Designing a minibinder against a Roseobacter ABM domain-containing protein

The starting design is a 77-residue minibinder that rests two helices and their connecting loop against its target, an ABM domain-containing protein from Roseobacter.

Target sequence: MGVSEPVAEVVTFRLATGVAPEEFLKAANGIAPFLRASGAVISRTLSVDADGLWTDHITWTSMSAAKTAAQELMQRPEAMPMLKAIEEGSATMRHAPIMLTMD

Starting design: MEEIEKVKKRIEEVKDMIYVHYKFKGFFERFFEESPELLSEEEIEEYYEKAKKQLENLYEELEELYKKLERLEKEAQ

The two are predicted to dock like this:
Amino acid sequence: MGVSEPVAEVVTFRLATGVAPEEFLKAANGIAPFLRASGAVISRTLSVDADGLWTDHITWTSMSAAKTAAQELMQRPEAMPMLKAIEEGSATMRHAPIMLTMD
Amino acid sequence: MEEIEKVKKRIEEVKDMIYVHYKFKGFFERFFEESPELLSEEEIEEYYEKAKKQLENLYEELEELYKKLERLEKEAQ
Repeated sequence: MGVSEPVAEVVTFRLATGVAPEEFLKAANGIAPFLRASGAVISRTLSVDADGLWTDHITWTSMSAAKTAAQELMQRPEAMPMLKAIEEGSATMRHAPIMLTMD
Repeated sequence: MEEIEKVKKRIEEVKDMIYVHYKFKGFFERFFEESPELLSEEEIEEYYEKAKKQLENLYEELEELYKKLERLEKEAQ
């Protein structure tokens, strides 16, 4: 199977105790250079609901790119503030092929 | 002095990466179990082997960094 399709990557999580939303936003933005360097990010949207559940929604050009980035991120010093700020055990990640996009 | 501070900074970065590796181990395990149609068993095995090697490399680097720091601090006496 040589054809790659764009995928949505949706990660939901909560922040560790004592982490302010503003501090987390700075930490999450800290991986933007890493994401841009991949050349494979179509878009990224970060949101939080009223209950404090965060969603980091990244669309990738392929599942292969998403998989590679997830593993490489664990080795990036600039990712450590973001990753340390996430409550242990709270994160879930799902991927799905993108079936429709509307600008 | 500047070299000592660079080594100390890298030590903290490597320690963070080791900590985060363990913190997210269960997260990746759950993801692979719940997404079988997206990744083959062979791709999942390759991920685990690469993650194991990455962790081993981090511990080796940490050991090298502590040895380097010890030398630099002795030379600064």

The binder's first helix lays Val20, Phe24, Phe27, Phe28 and Phe31 across a hydrophobic surface that includes target Met74, Met80, Leu83, Ile86 and Met93. Its second helix follows the polar target residues Lys67, Gln71 and Gln75. However plausible, all structures and binding effects here are predictions, not measurements. Each round mutates the best design so far, the incumbent, and is judged against it.

1. D16L replaces an aspartate that touches target Met80 and forms a salt bridge with target Lys84. Computed binding goes down. Leucine still touches both residues but cannot pair with the lysine's positive charge, which probably explains the loss.

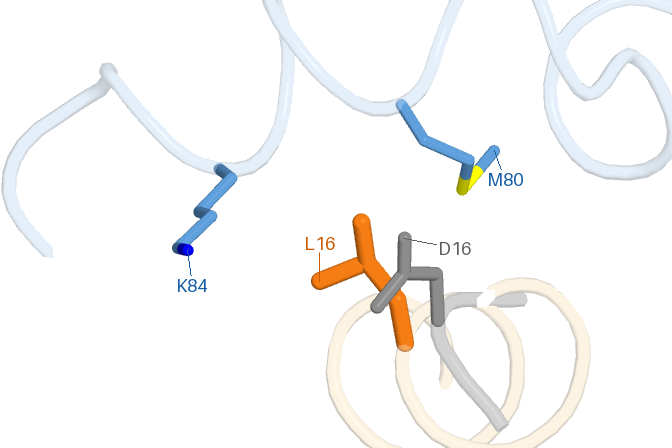
D16L beside target Met80 and Lys84, with the old side chain gray, the new one orange and target residues blue. Only one of the repeated predictions is pictured each time, with dashes for its possible hydrogen bonds; some don't hold up in repeat predictions, and the text doesn't count them.

2. R30L changes an arginine that hydrogen-bonds to the backbone of target Ala91. Computed binding falls sharply, and the variant cannot be placed reliably on the target. Leucine's side chain cannot donate a hydrogen bond, so an important anchor may be gone.

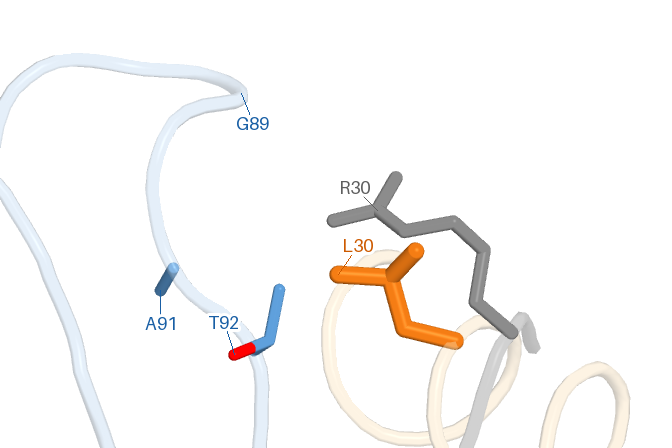
R30L, overlaid on the earlier design's pose, near target Gly89, Ala91 and Thr92.

3. E43N alters the second-helix glutamate that forms a salt bridge with target Lys67. Computed binding drops. The shorter, neutral asparagine hardly reaches the lysine, suggesting that charge and reach matter here.

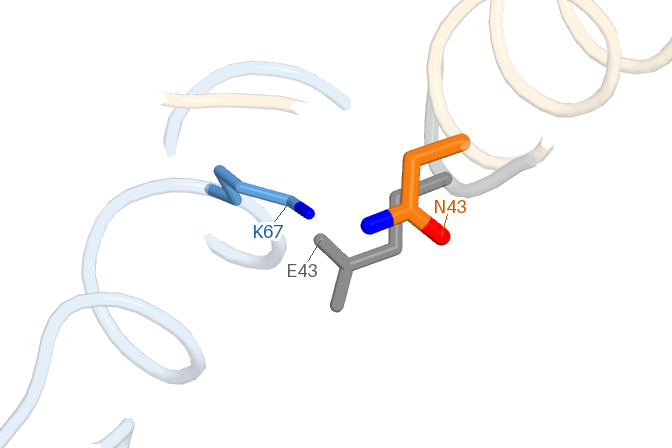
E43N beside target Lys67.

4. F31Y adds a hydroxyl to a ring lying against target strand residues Met93 and His95. Computed binding goes up, and the variant becomes the incumbent. Tyrosine preserves both contacts and adds a hydrogen bond to the histidine, the likely source of the gain.

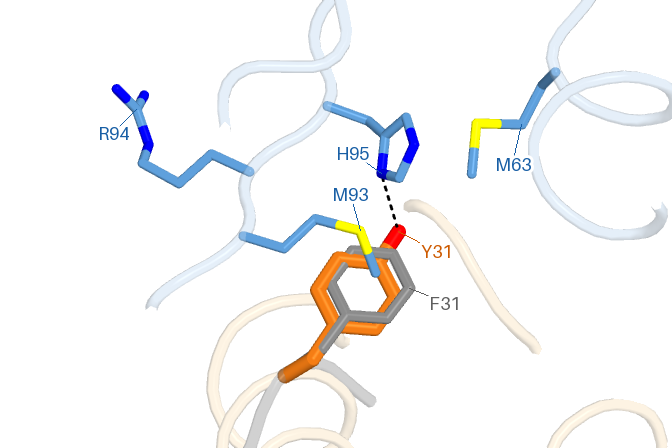
F31Y with target Met63, Met93, Arg94 and His95.

5. F24S, F28L, L38I and L39E come together. Both phenylalanines touch target Met74, the first also reaching target Leu83 and Ile86, while binder Leu38 and Leu39 meet target His95 and Lys67, respectively. Computed binding goes down steeply. Binder Ser24 and Leu28 make little or no contact, although Ile38 adds target Met63 and Glu39 forms a salt bridge with target Lys67. Lost aromatic packing probably outweighs these additions, but no mutation is isolated.

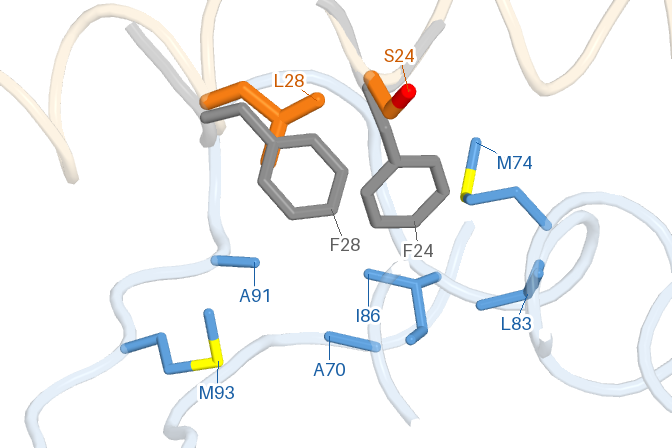
F24S and F28L among target Ala70, Met74, Leu83, Ile86 and Met93.

6. Q54D puts an acid in place of a glutamine resting against target Gln75. Computed binding is about the same, so the incumbent stays. Aspartate keeps the contact, which apparently does not require glutamine's amide.

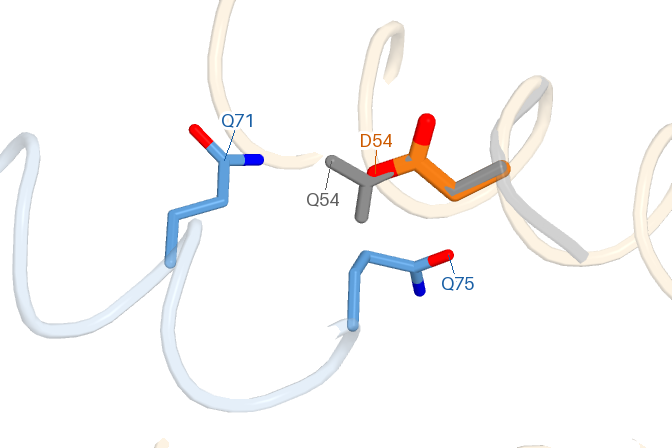
Q54D near target Gln71 and Gln75.

7. F27W enlarges a ring that covers target Ala91, Thr92 and Met93. The result is lower computed binding. Tryptophan additionally reaches target Val11 and hydrogen-bonds to the target's Ala91 backbone, but binder Arg30 loses its own bond there. Binder Phe28 also leaves target Met74, and binder Glu46 replaces Glu43 in pairing with target Lys67. The bulkier ring may cost its neighbors more than it contributes.

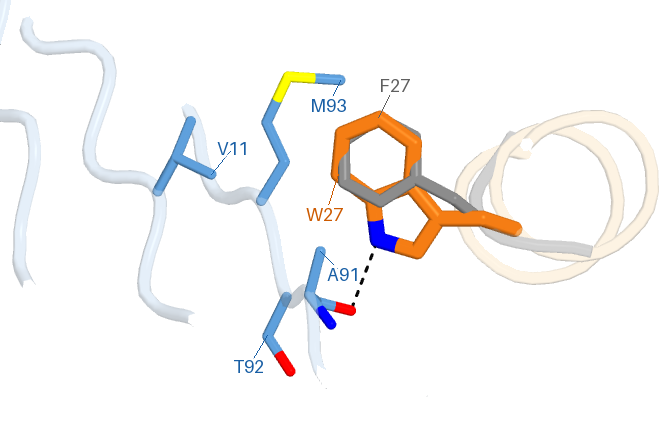
F27W against target Val11, Ala91, Thr92 and Met93.

8. L38E introduces a charge at a loop leucine touching target His95. Computed binding holds roughly steady, and the mutation is not kept. Glutamate only grazes the histidine, so the leucine's contact seems to contribute little.

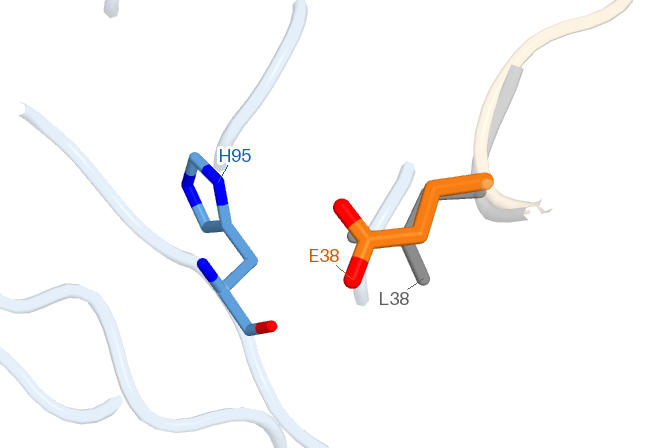
L38E beside target His95.

9. F27R, Y31M, K50T and A51S span both helices. The old rings cover target Ala91, Thr92, Met93 and His95, while the lysine touches target Gln71 and the alanine just brushes it. Computed binding declines. Binder Arg27 bonds to the backbone of target Gly89 and Ala91, and Met31 adds target Met63 but lacks tyrosine's hydrogen bond. Contacts at positions 50 and 51 change little, while binder Glu43 loses its salt bridge. The lost polar interactions could be responsible, though the four effects cannot be separated.

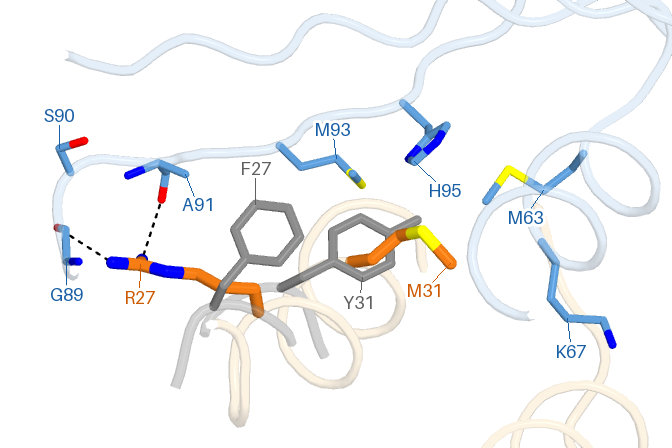
F27R and Y31M with target Met63, Gly89, Ala91, Met93 and His95.

10. L58M replaces a leucine that scarcely reaches target Gln75. There is no clear change in computed binding, and the incumbent stands. Methionine does settle against the glutamine, but nonpolar contact with this polar residue appears to offer little.

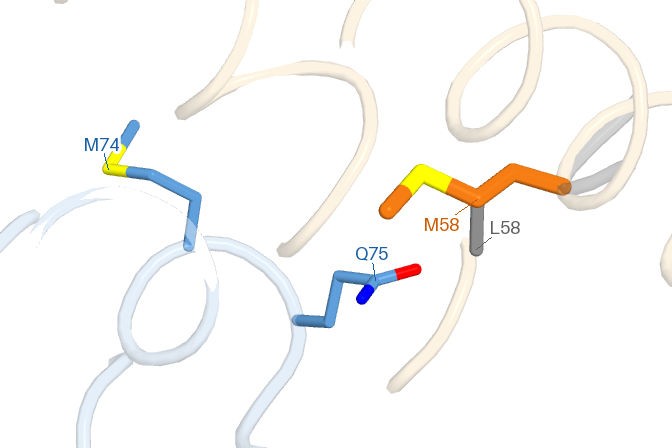
L58M near target Met74 and Gln75.

11. V20G removes a side chain nestled among target Met74, Met80 and Leu83. A large drop in computed binding follows. Glycine retains only a faint contact with target Met74. It probably leaves a gap in the hydrophobic interface, and its flexibility may also destabilize the helix.

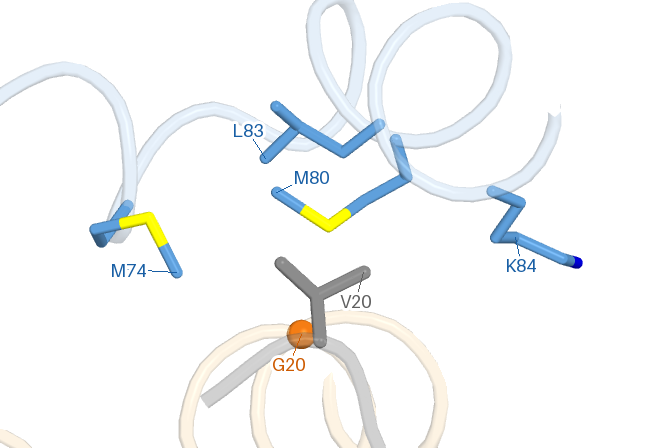
V20G among target Met74, Met80, Leu83 and Lys84.

12. K23E reverses the charge of a lysine that touches target Glu88 and hydrogen-bonds to the backbone of target Leu83, Lys84 and Ile86. Computed binding goes down. Glutamate loses those bonds and places its negative charge near target Glu88. Backbone carbonyls at the end of a helix generally suit a positive donor, so lost bonding and repulsion probably both contribute.

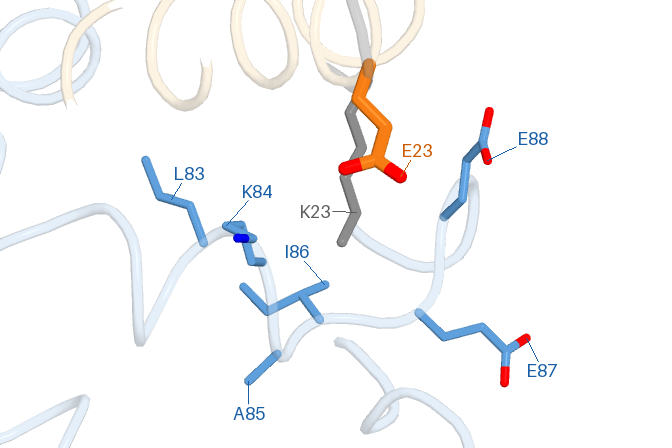
K23E beside the target segment from Leu83 to Glu88.

13. M17I, G26P, L39V and L58N are combined. The methionine touches target Gln75 and Met80, and the glycine has no stable partner. Binder Leu39 rests on target Lys67, while Leu58 grazes target Gln75. Computed binding rises, and all four mutations enter the incumbent. Binder Asn58 now hydrogen-bonds to target Gln75, Ile17 keeps the methionine's partners, Pro26 makes no lasting contact, and Val39 nearly loses the lysine. The new bond is a plausible cause, but the gain can be assigned only to the group.

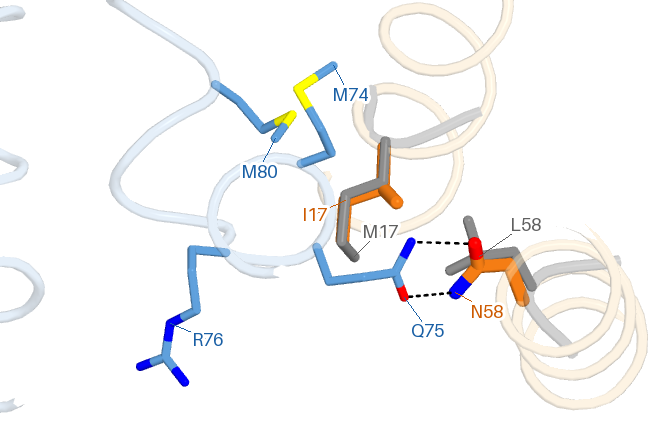
M17I and L58N with target Met74, Gln75, Arg76 and Met80.

14. Y47F removes the hydroxyl from a tyrosine that meets target Gln71 through packing and a backbone hydrogen bond. Computed binding is essentially unchanged, and tyrosine stays. Phenylalanine preserves both interactions, so this hydroxyl appears dispensable.

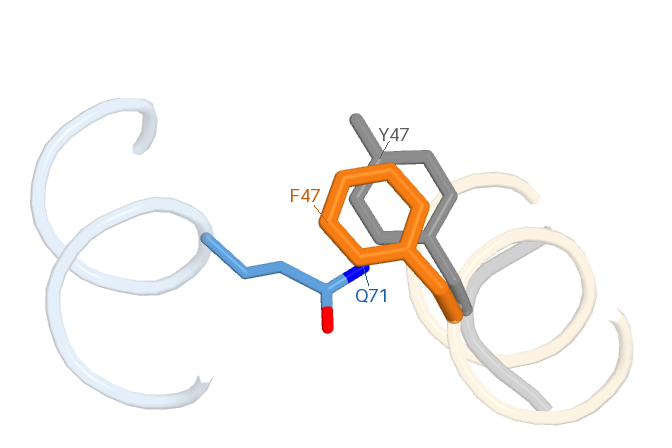
Y47F against target Gln71.

15. E13F substitutes an aromatic ring for a glutamate touching target Pro77. This sends computed binding down. The ring adds contacts with target Arg76 and Met80, but binder Asn58 loses its hydrogen bond to target Gln75. That loss may outweigh the extra packing.

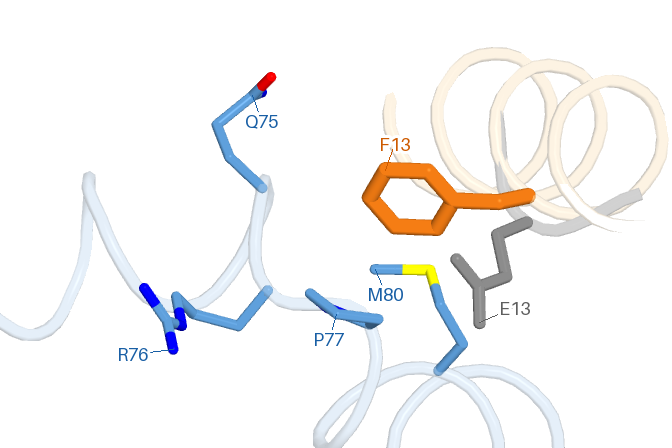
E13F near target Gln75, Arg76, Pro77 and Met80.

16. D16M, K23Y, V39M and Q54S are made at once. The aspartate pairs with target Lys84, the lysine bonds to the nearby target backbone, the valine skims target Lys67, and the glutamine touches target Gln75. Computed binding falls. Binder Met16 lacks the salt bridge, and Tyr23 bonds to the backbone of target Ile86 and Glu88, giving up Leu83 and Lys84. Binder Met39 rests on target Lys67 and Ser54 keeps its partner, but Tyr19, Val20 and Phe28 lose some packing. The polar losses echo rounds 1 and 12, without singling out one mutation.

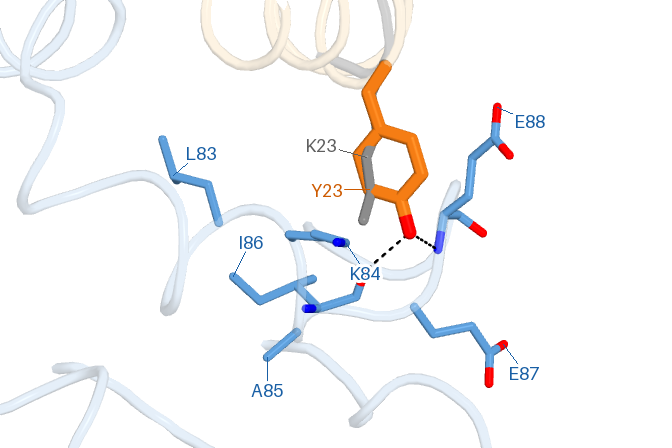
K23Y beside the target segment from Leu83 to Glu88.

17. Q54H exchanges the glutamine lying against target Gln75 for histidine. Computed binding stays about level, leaving the incumbent in place. Histidine holds the same contact, as aspartate and serine do, which suggests a tolerant position.

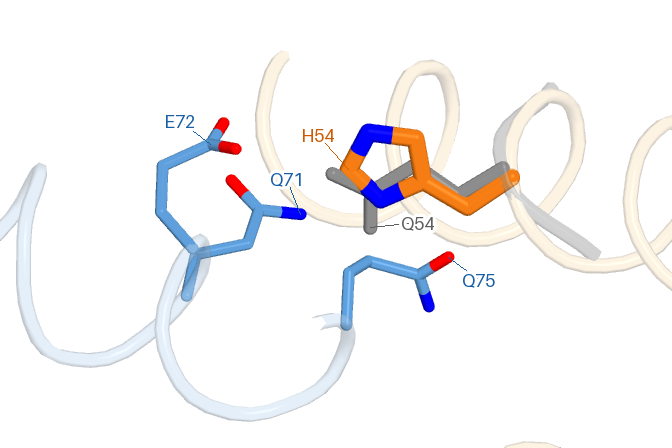
Q54H near target Gln71, Glu72 and Gln75.

18. F27V shrinks the side chain covering target Ala91, Thr92 and Met93. Computed binding hardly moves, and phenylalanine is retained. Valine touches only target Ala91, and binder Val20 loses target Met74. However, binder Phe28, Leu38 and Val39 gain contacts with target Met93, Met63 and Lys67, respectively, which may compensate.

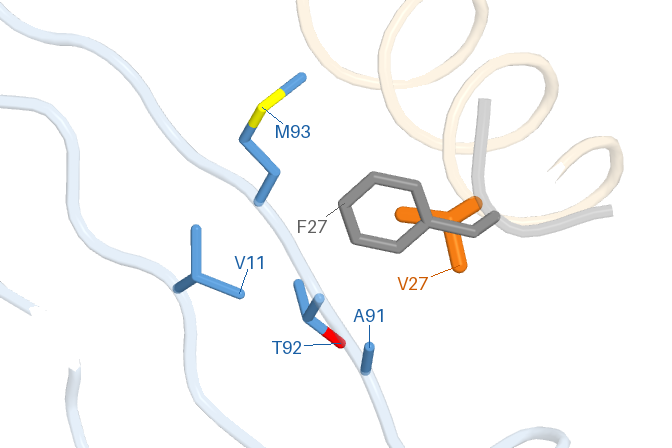
F27V with target Val11, Ala91, Thr92 and Met93.

The best design overall is the incumbent from round 13, carrying M17I, G26P, F31Y, L39V and L58N. Its computed binding is far above that of the start, and its interface is predicted with confidence.

Final design: MEEIEKVKKRIEEVKDIIYVHYKFKPFFERYFEESPELVSEEEIEEYYEKAKKQLENNYEELEELYKKLERLEKEAQ

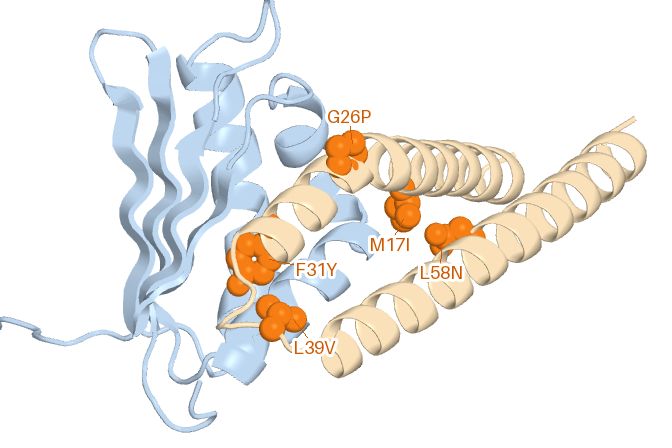
The final complex, with the target pale blue, the binder pale orange and side chains that differ from the start as orange spheres.

For this target, the predictions favor a hydrophobic center on the binder's first helix. Val20 has the most direct support, while the case for Phe24 and Phe28 rests on a combined change. Around that center, they favor hydrogen-bond donors at binder Lys23 and Arg30 facing the target backbone, and acids at binder positions 16 and 43 opposite target Lys84 and Lys67. Binder Tyr31 suits target His95 by combining packing with a hydrogen bond, and an amide at position 58 may suit target Gln75.

Binder positions 38, 47 and 54 tolerate the single substitutions tried, and position 27 accepts valine as well as phenylalanine. The predictions argue against hollowing out the hydrophobic center, placing an acid beside target Glu88, trading charged anchors for nonpolar side chains, or adding bulk at positions 13 and 27 at the expense of existing hydrogen bonds.